A binder for this site on the archaeal NusA-like transcription termination signal-binding factor must cover exposed hydrocarbon without stranding the polar groups around it. Leucine, methionine and phenylalanine lie among charged side chains and open backbone, which need new partners wherever water is displaced. All structures and outcomes here are computed predictions, not measurements.

The target sequence is: MMEKQKTVYDLELIKIINLFENITKARVKDAFYMKEVLTFIVFEGDMFKALGKNLVNLHRIEELLKKKVKIVEFNNDLVKFTANLIFPYKVKSITVEDKIVTIIDDDTKTKGLIIGAKAQNLRQYESVVKKYFDIEEIKVV

The starting design, an 80-residue minibinder, is: DKYWEPFAQYRKDGKAILGLRWGYHYLLLVFDESVSDDKIQELALDIDEKELKTVEEVKELVKKHGLELLSIEEFKFKKN

Co-folded model of the target and the binder:
Amino acid sequence: MMEKQKTVYDLELIKIINLFENITKARVKDAFYMKEVLTFIVFEGDMFKALGKNLVNLHRIEELLKKKVKIVEFNNDLVKFTANLIFPYKVKSITVEDKIVTIIDDDTKTKGLIIGAKAQNLRQYESVVKKYFDIEEIKVV
Amino acid sequence: DKYWEPFAQYRKDGKAILGLRWGYHYLLLVFDESVSDDKIQELALDIDEKELKTVEEVKELVKKHGLELLSIEEFKFKKN
Repeated sequence: MMEKQKTVYDLELIKIINLFENITKARVKDAFYMKEVLTFIVFEGDMFKALGKNLVNLHRIEELLKKKVKIVEFNNDLVKFTANLIFPYKVKSITVEDKIVTIIDDDTKTKGLIIGAKAQNLRQYESVVKKYFDIEEIKVV
Repeated sequence: DKYWEPFAQYRKDGKAILGLRWGYHYLLLVFDESVSDDKIQELALDIDEKELKTVEEVKELVKKHGLELLSIEEFKFKKN
């Protein structure tokens, strides 16, 4: 059942998730680091709670953690969730066929940023998406 | 941290919102719900590429994309 174990149990992350939920009252679906950026996935509809009115929750969290955070809103639509996860990178299209998610774009720099060094970012996107959707792979073309 | 960059895109209370940050300075660009996510994402990518340094430059680019702001909200926090 719990297959996302690449990052393994990080007790610091568990404590950080609890802090986030206590401050924001948003429900955290997942959390991970990507290239030193602490990323929270919150349930659909909880983005405003997470940021807070006048961004007070975002500011408080970043002050307490002494690092920038990224907040991603979950969506039950695989394509829309993938788009949210890679924000702010806009790509030409995202398609799904035979359990393969294909991110399509013409800009080499954008594709490189999505993939990351040694495909590190792409593998993490795959790992996160696989928790919630029945997919085999995410490709960038 | 030298110019406005997108950090969030979401919807709330019948409005579409694009968040920009520059260090500890933030802008929330508020659009009507009828503005599509694709149009906001096009704007966000363009903002990310143009290295804009003023609110006026952001407003001008929004207008160039054919979009109308319902409001713009600015927040500044001190670095600790």

Every mutation is in the binder, and each trial is compared with the parent sequence, the best design so far.

The first trial combines p.Tyr10Phe, p.Lys12Ile, p.Gln41Glu and p.Glu42Lys. On the binder's first strand, Tyr10 rests on target Met47 and Leu51, and Lys12 on target Phe48; helical Gln41 and Glu42 both meet target Lys90. Taken as a whole, the variant is predicted to bind far less tightly and is discarded. No reliable complex emerges. A lysine facing target Lys90 may be repelled, but that mutation is not tested separately.

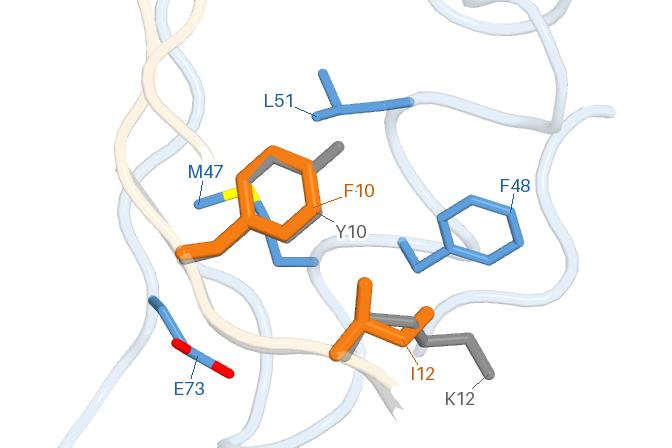
Mutations p.Tyr10Phe and p.Lys12Ile near target Met47, Phe48 and Leu51, with old side chains gray, new ones orange and target residues blue. The close-ups each come from a single predicted structure, whose polar contacts are dashed; the text counts only contacts that most of the models share.

Next, p.Ala8Gly removes a first-strand methyl group that only grazes target Leu51 and Phe87. With the parent sequence as the baseline, it raises predicted affinity and is kept. Glycine barely reaches target Phe87, but binder Glu5 gains a salt bridge to target Lys68, and binder Tyr10 reaches target Phe48. The strand may settle a little differently without the methyl.

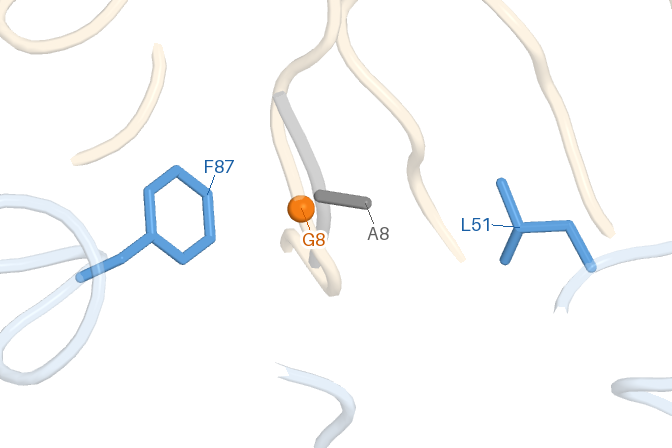
Mutation p.Ala8Gly beside target Leu51 and Phe87.

The third trial brings together p.Tyr24Lys, p.Asp38Glu and p.Phe77Leu. In the binder's loops, Tyr24 lies against target His59 and Glu63, and Phe77 against target Val56 and His59; helical Asp38 touches target Lys90. Due to these mutations, the modelled interaction is severely undermined, and they are dropped. The binder has no dependable placement, perhaps because both rings flanking target His59 are gone.

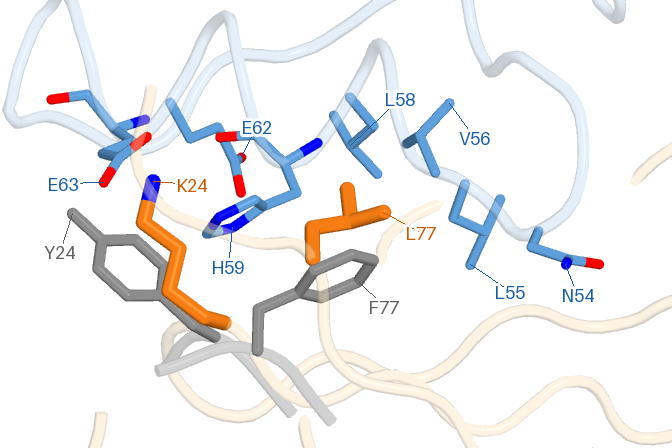
Mutations p.Phe77Leu and p.Tyr24Lys, laid onto the parent's pose, near target Val56, His59 and Glu63.

The binder's terminal loop then receives p.Phe77Thr, p.Lys78His and p.Asn80His. Phe77 covers target Val56 and His59, Lys78 brushes target His59 and Glu63, and Asn80 hydrogen-bonds to that glutamate. This variant is expected to bind much more weakly and is set aside. Its position on the target is uncertain. Small, polar threonine may be a poor substitute for the ring, although the histidines could also contribute.

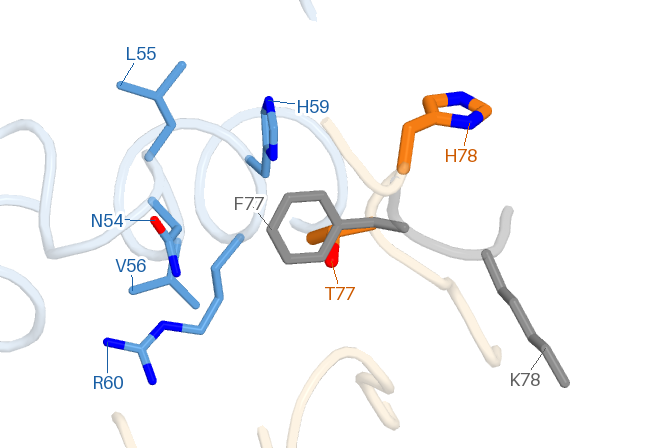
Mutations p.Phe77Thr and p.Lys78His near target Leu55, Val56 and His59.

Trial five applies p.Lys12Phe, p.Leu18His, p.Glu42Ile and p.Leu45Ile. The original residues touch target Phe48, Phe87, Lys90 and Tyr89, respectively. Against the parent sequence, predicted affinity falls steeply, so none is retained. No trustworthy pose is found. Histidine brings polarity to a hydrophobic strand contact, and β-branched isoleucine suits a helix less well than leucine; either could matter.

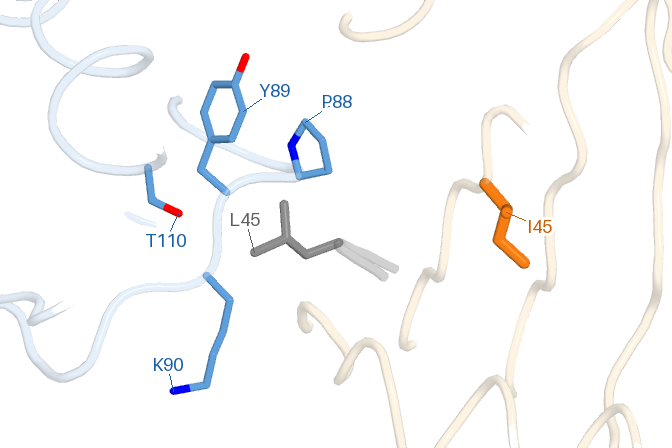
Mutation p.Leu45Ile, laid onto the parent's pose, near target Pro88, Tyr89 and Lys90.

Further along the binder's helix, p.Asp48His replaces an aspartate that scarcely reaches target Pro88. With this mutation the modelled interaction is reinforced, and the variant becomes the parent sequence. Histidine lies against target Pro88 and Tyr89, and binder Phe7 gains target Leu51, although the Glu5 salt bridge disappears. A compact ring probably suits these cyclic side chains better than a short carboxylate.

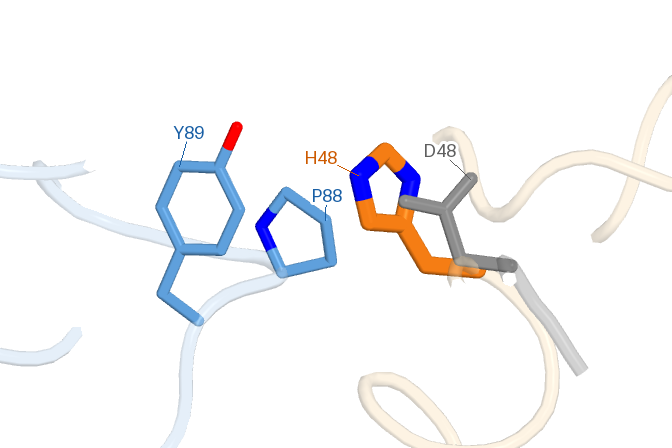
Mutation p.Asp48His beside target Pro88 and Tyr89.

At the same position, p.His48Tyr enlarges the ring that rests on target Pro88 and Tyr89. Taken alone, it may well bind less tightly, according to the prediction, so histidine stays. Tyrosine touches the same residues and the binder's Glu5 salt bridge returns, so the contacts do not explain the decline. Ring size or polarity may matter.

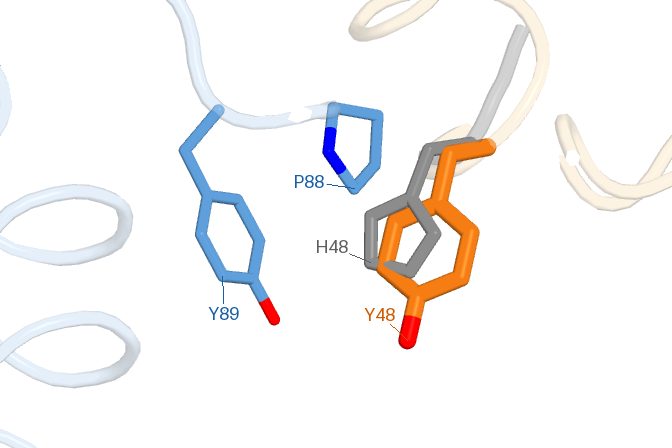
Mutation p.His48Tyr beside target Pro88 and Tyr89.

On the binder's second strand, p.Arg21Phe replaces an arginine that salt-bridges target Glu62, lies along target Lys68 and hydrogen-bonds to the backbone of target Val69. Relative to the parent sequence, it sharply lowers computed affinity and is rejected. Phenylalanine keeps only the lysine contact, and binder Tyr24 and Tyr26 leave target His59. New hydrogen bonds elsewhere apparently cannot compensate for a side chain with no donor to offer target Glu62.

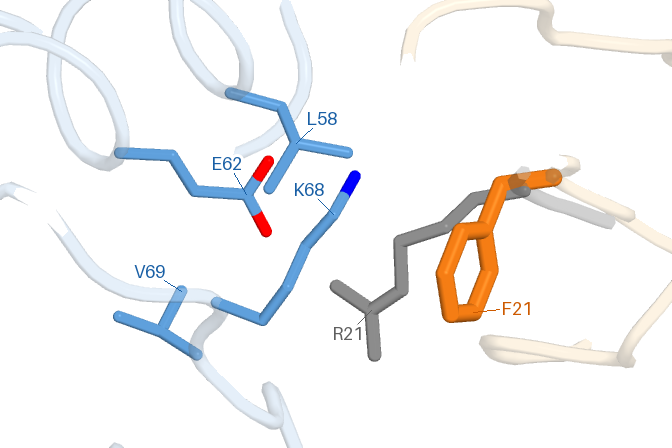
Mutation p.Arg21Phe near target Glu62, Lys68 and Val69.

Trial nine groups p.Arg21Gln, p.Tyr26Thr and p.Leu45Gln. Arg21 pairs with target Glu62, while Tyr26, on the binder's third strand, hydrogen-bonds to that glutamate and covers target Leu55, Leu58 and His59. Leu45 meets target Tyr89 and Lys90. Together the mutations badly undermine the predicted interaction and are abandoned. No convincing complex forms, plausibly because both partners of target Glu62 are shortened at once.

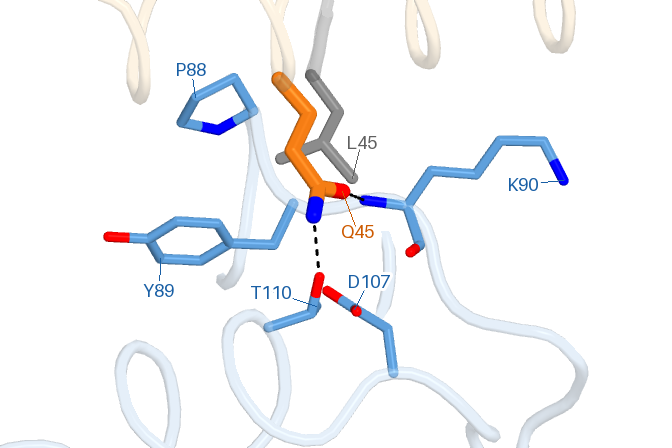
Mutation p.Leu45Gln near target Tyr89, Lys90 and Thr110.

The single mutation p.Tyr26Gln then replaces that ring over target Leu55, Leu58 and His59, along with its hydroxyl bond to target Glu62. By itself, it is expected to weaken binding greatly, and tyrosine remains. The pose is again unresolved. Glutamine can still donate hydrogen bonds, so the missing ingredient is probably the ring's broad, rigid surface.

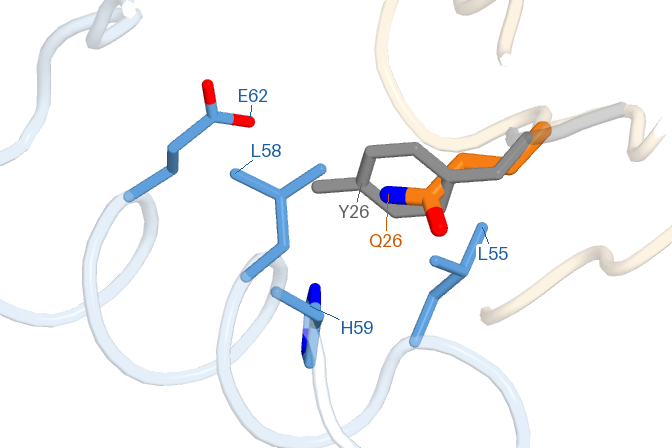
Mutation p.Tyr26Gln, laid onto the parent's pose, near target Leu55, Leu58, His59 and Glu62.

Trial eleven combines p.Tyr10Phe, p.Leu45Gln and p.Glu49Leu. Tyr10 sits on target Met47 and Leu51, Leu45 on target Tyr89 and Lys90, and helical Glu49 near the like charge of target Asp107. With the parent sequence as the baseline, predicted affinity rises greatly, and all three are carried forward. Phe10 keeps the hydrophobic contacts. Gln45 retains its packing and adds hydrogen bonds to target Thr110 and the backbone of target Pro88 and Lys90. Leu49 only skims target Tyr89 and Leu113 but removes the repulsion, and binder Phe7 gains a backbone bond to target Ile71. Better polar matching is a likely reason, though the credit cannot be divided. Two of these mutations appeared in discarded variants, so a group's result is no verdict on each member.

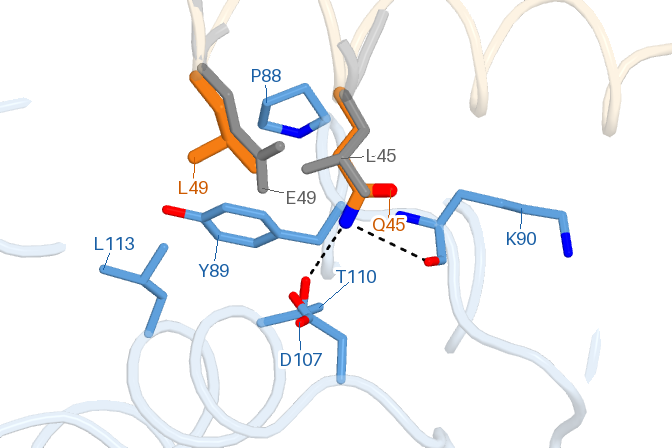
Mutations p.Leu45Gln and p.Glu49Leu near target Tyr89, Lys90, Asp107 and Thr110.

Next, p.Trp4Phe shrinks a binder loop residue that has no lasting contact with the target. Due to this mutation, the modelled interaction is undermined, and tryptophan is retained. Phenylalanine makes no steady contact either, yet binder Gln41 loses target Phe87 and its hydrogen bonds to the backbone of target Ala83 and Tyr89. Tryptophan may support the interface indirectly.

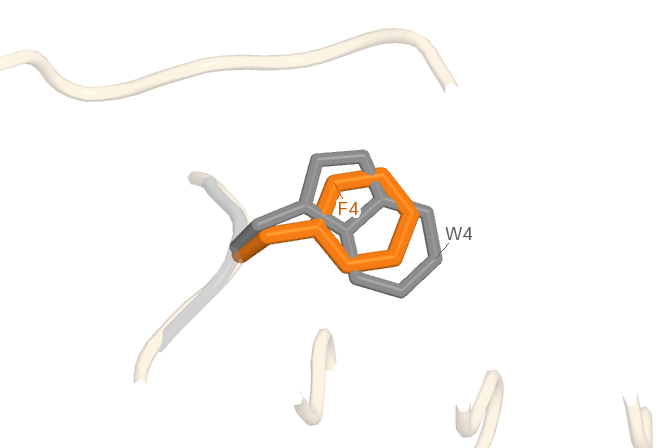
Mutation p.Trp4Phe, with no target residue close enough to be drawn.

Trial thirteen introduces p.Arg21Gln, p.Tyr24His, p.Leu49Tyr and p.Phe75Asp. Arg21 and Tyr24 both engage target Glu62, Leu49 grazes target Tyr89 and Leu113, and Phe75, on the fourth strand, covers target Asn54 and Leu55. The variant is predicted to bind far less tightly and is discarded. It adopts no credible pose. Placing a carboxylate against target Leu55 is one of several possible costs.

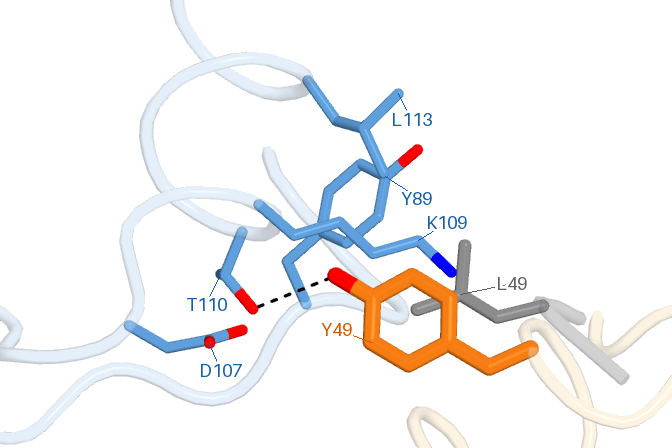
Mutation p.Leu49Tyr near target Tyr89, Asp107 and Leu113.

Then come p.Tyr24Arg, p.Asp38Glu and p.Gln45Gly. Tyr24 spans target His59, Glu62 and Glu63, Asp38 touches target Lys90, and Gln45 hydrogen-bonds to the target's Pro88–Lys90 loop and Thr110. Compared with the parent sequence, computed affinity drops, and the mutations are not kept. Arg24 gains a salt bridge to target Glu63 as binder Asn80 loses its bond there, and Glu38 still meets the lysine. Gly45 keeps only the backbone bond to target Pro88; the lost side chain and glycine's poor helix propensity may outweigh the new charge pair.

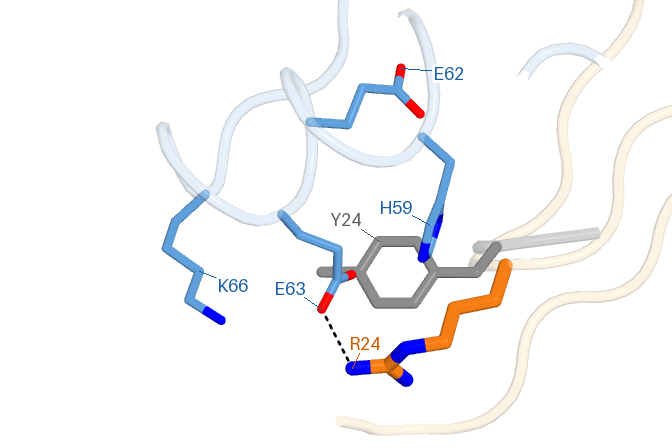
Mutation p.Tyr24Arg near target His59, Glu62 and Glu63.

Trial fifteen makes p.Gly8Ala, p.Lys12Ile, p.Arg21His and p.Gln41Arg. Gly8 barely meets target Ile71 and Phe87, Lys12 touches target Phe48, and Arg21 salt-bridges target Glu62. Gln41 bonds to the backbone of target Ala83 and Tyr89 and lies against target Phe87 and Lys90. These mutations reinforce the predicted interaction and enter the parent sequence. Ala8 now reaches target Met47, Ile12 rests on target Phe48, and His21 hydrogen-bonds to target Glu62. Arg41 keeps the backbone bonds and extends its packing to target Pro88 and Tyr89. Broader packing may offset the salt bridges lost at binder positions 5, 21 and 37, but no mutation is isolated.

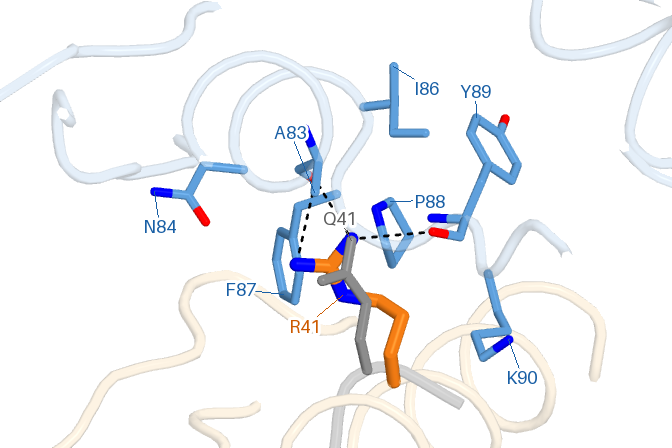
Mutation p.Gln41Arg near target Ala83, Phe87, Pro88, Tyr89 and Lys90.

Another set comprises p.Leu18Phe, p.Glu42Thr, p.Ala44Leu and p.His48Tyr. Leu18 touches target Phe87, Glu42 meets target Lys90, and Ala44 brushes target Phe87 and Pro88. His48 lies on target Pro88 and Tyr89 and now hydrogen-bonds to the latter. Taken together, they are expected to give much weaker binding and are rejected. Leu44 reaches target Phe87, but Phe18 loses it, Thr42 hardly meets the lysine, and Tyr48 lacks the hydrogen bond. Binder Gln45 also loses its bond to target Pro88, suggesting that added bulk displaces the helix.

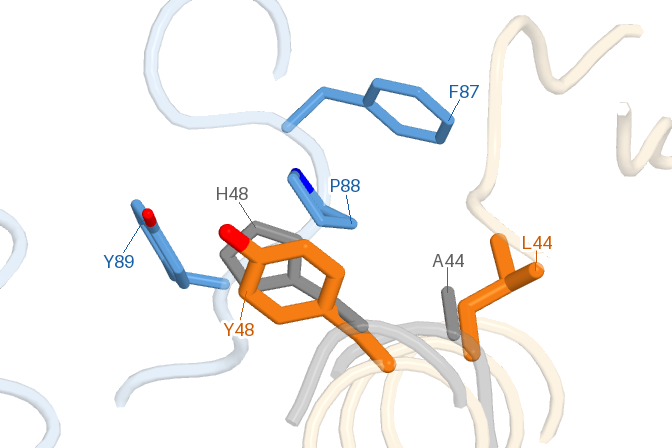
Mutations p.His48Tyr and p.Ala44Leu near target Phe87, Pro88 and Tyr89.

Trial seventeen joins p.Gln9Phe with the reversions p.Phe10Tyr, p.Gln45Leu and p.His48Asp. Gln9 touches target Phe87, Phe10 covers target Met47 and Leu51, and Gln45 and His48 hydrogen-bond to the target's loop. Against the parent sequence, predicted affinity falls, so the parent stands. Phe9 and Tyr10 keep their predecessors' contacts, but Leu45 and Asp48 make no hydrogen bonds to the target, and binder Phe7 and His21 lose theirs. Extra packing elsewhere apparently does not repay these polar losses.

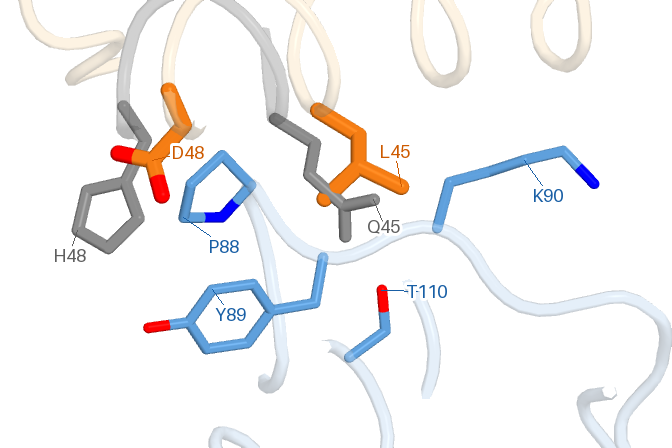
Mutations p.Gln45Leu and p.His48Asp near target Pro88, Tyr89, Lys90 and Thr110.

The overall best comes from trial fifteen and is predicted to bind far better than the start, with a confidently modelled interface. It carries p.Tyr10Phe, p.Lys12Ile, p.Arg21His, p.Gln41Arg, p.Leu45Gln, p.Asp48His and p.Glu49Leu, with Ala8 restored.

Its sequence is: DKYWEPFAQFRIDGKAILGLHWGYHYLLLVFDESVSDDKIRELAQDIHLKELKTVEEVKELVKKHGLELLSIEEFKFKKN

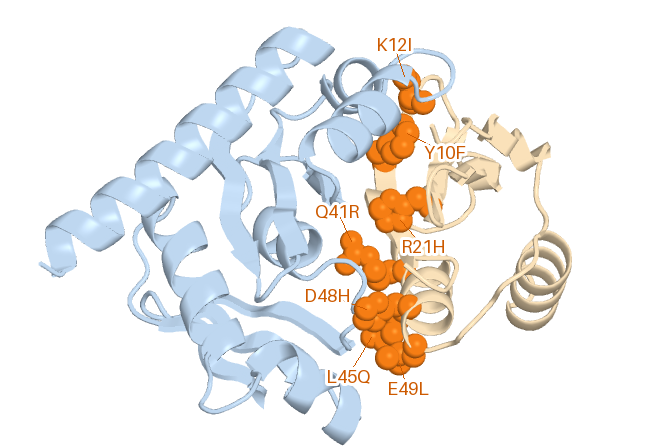
The final complex, with the target pale blue, the binder pale orange and side chains that differ from the start as orange spheres.

The predictions favor hydrophobic cover for target Met47, Phe48, Leu51 and Leu55, supplied by binder Phe7, Phe10, Ile12, Leu28 and Phe75. Around target His59 and Glu62, they favor tyrosine at binder position 26 and a hydrogen-bond donor, arginine or histidine, at 21. Rings at 24 and 77 also look useful, though they were changed only in groups.

Along the target's Phe87–Lys90 loop, the favored side chains both pack and hydrogen-bond: arginine at binder position 41, glutamine at 45 and histidine at 48, with an uncharged residue at 49 near target Asp107. Only the histidine has support from single mutations. The predictions argue against glutamine at 26, phenylalanine at 21, aspartate or tyrosine at 48, and shrinking binder Trp4, even though it has no steady hold on the target.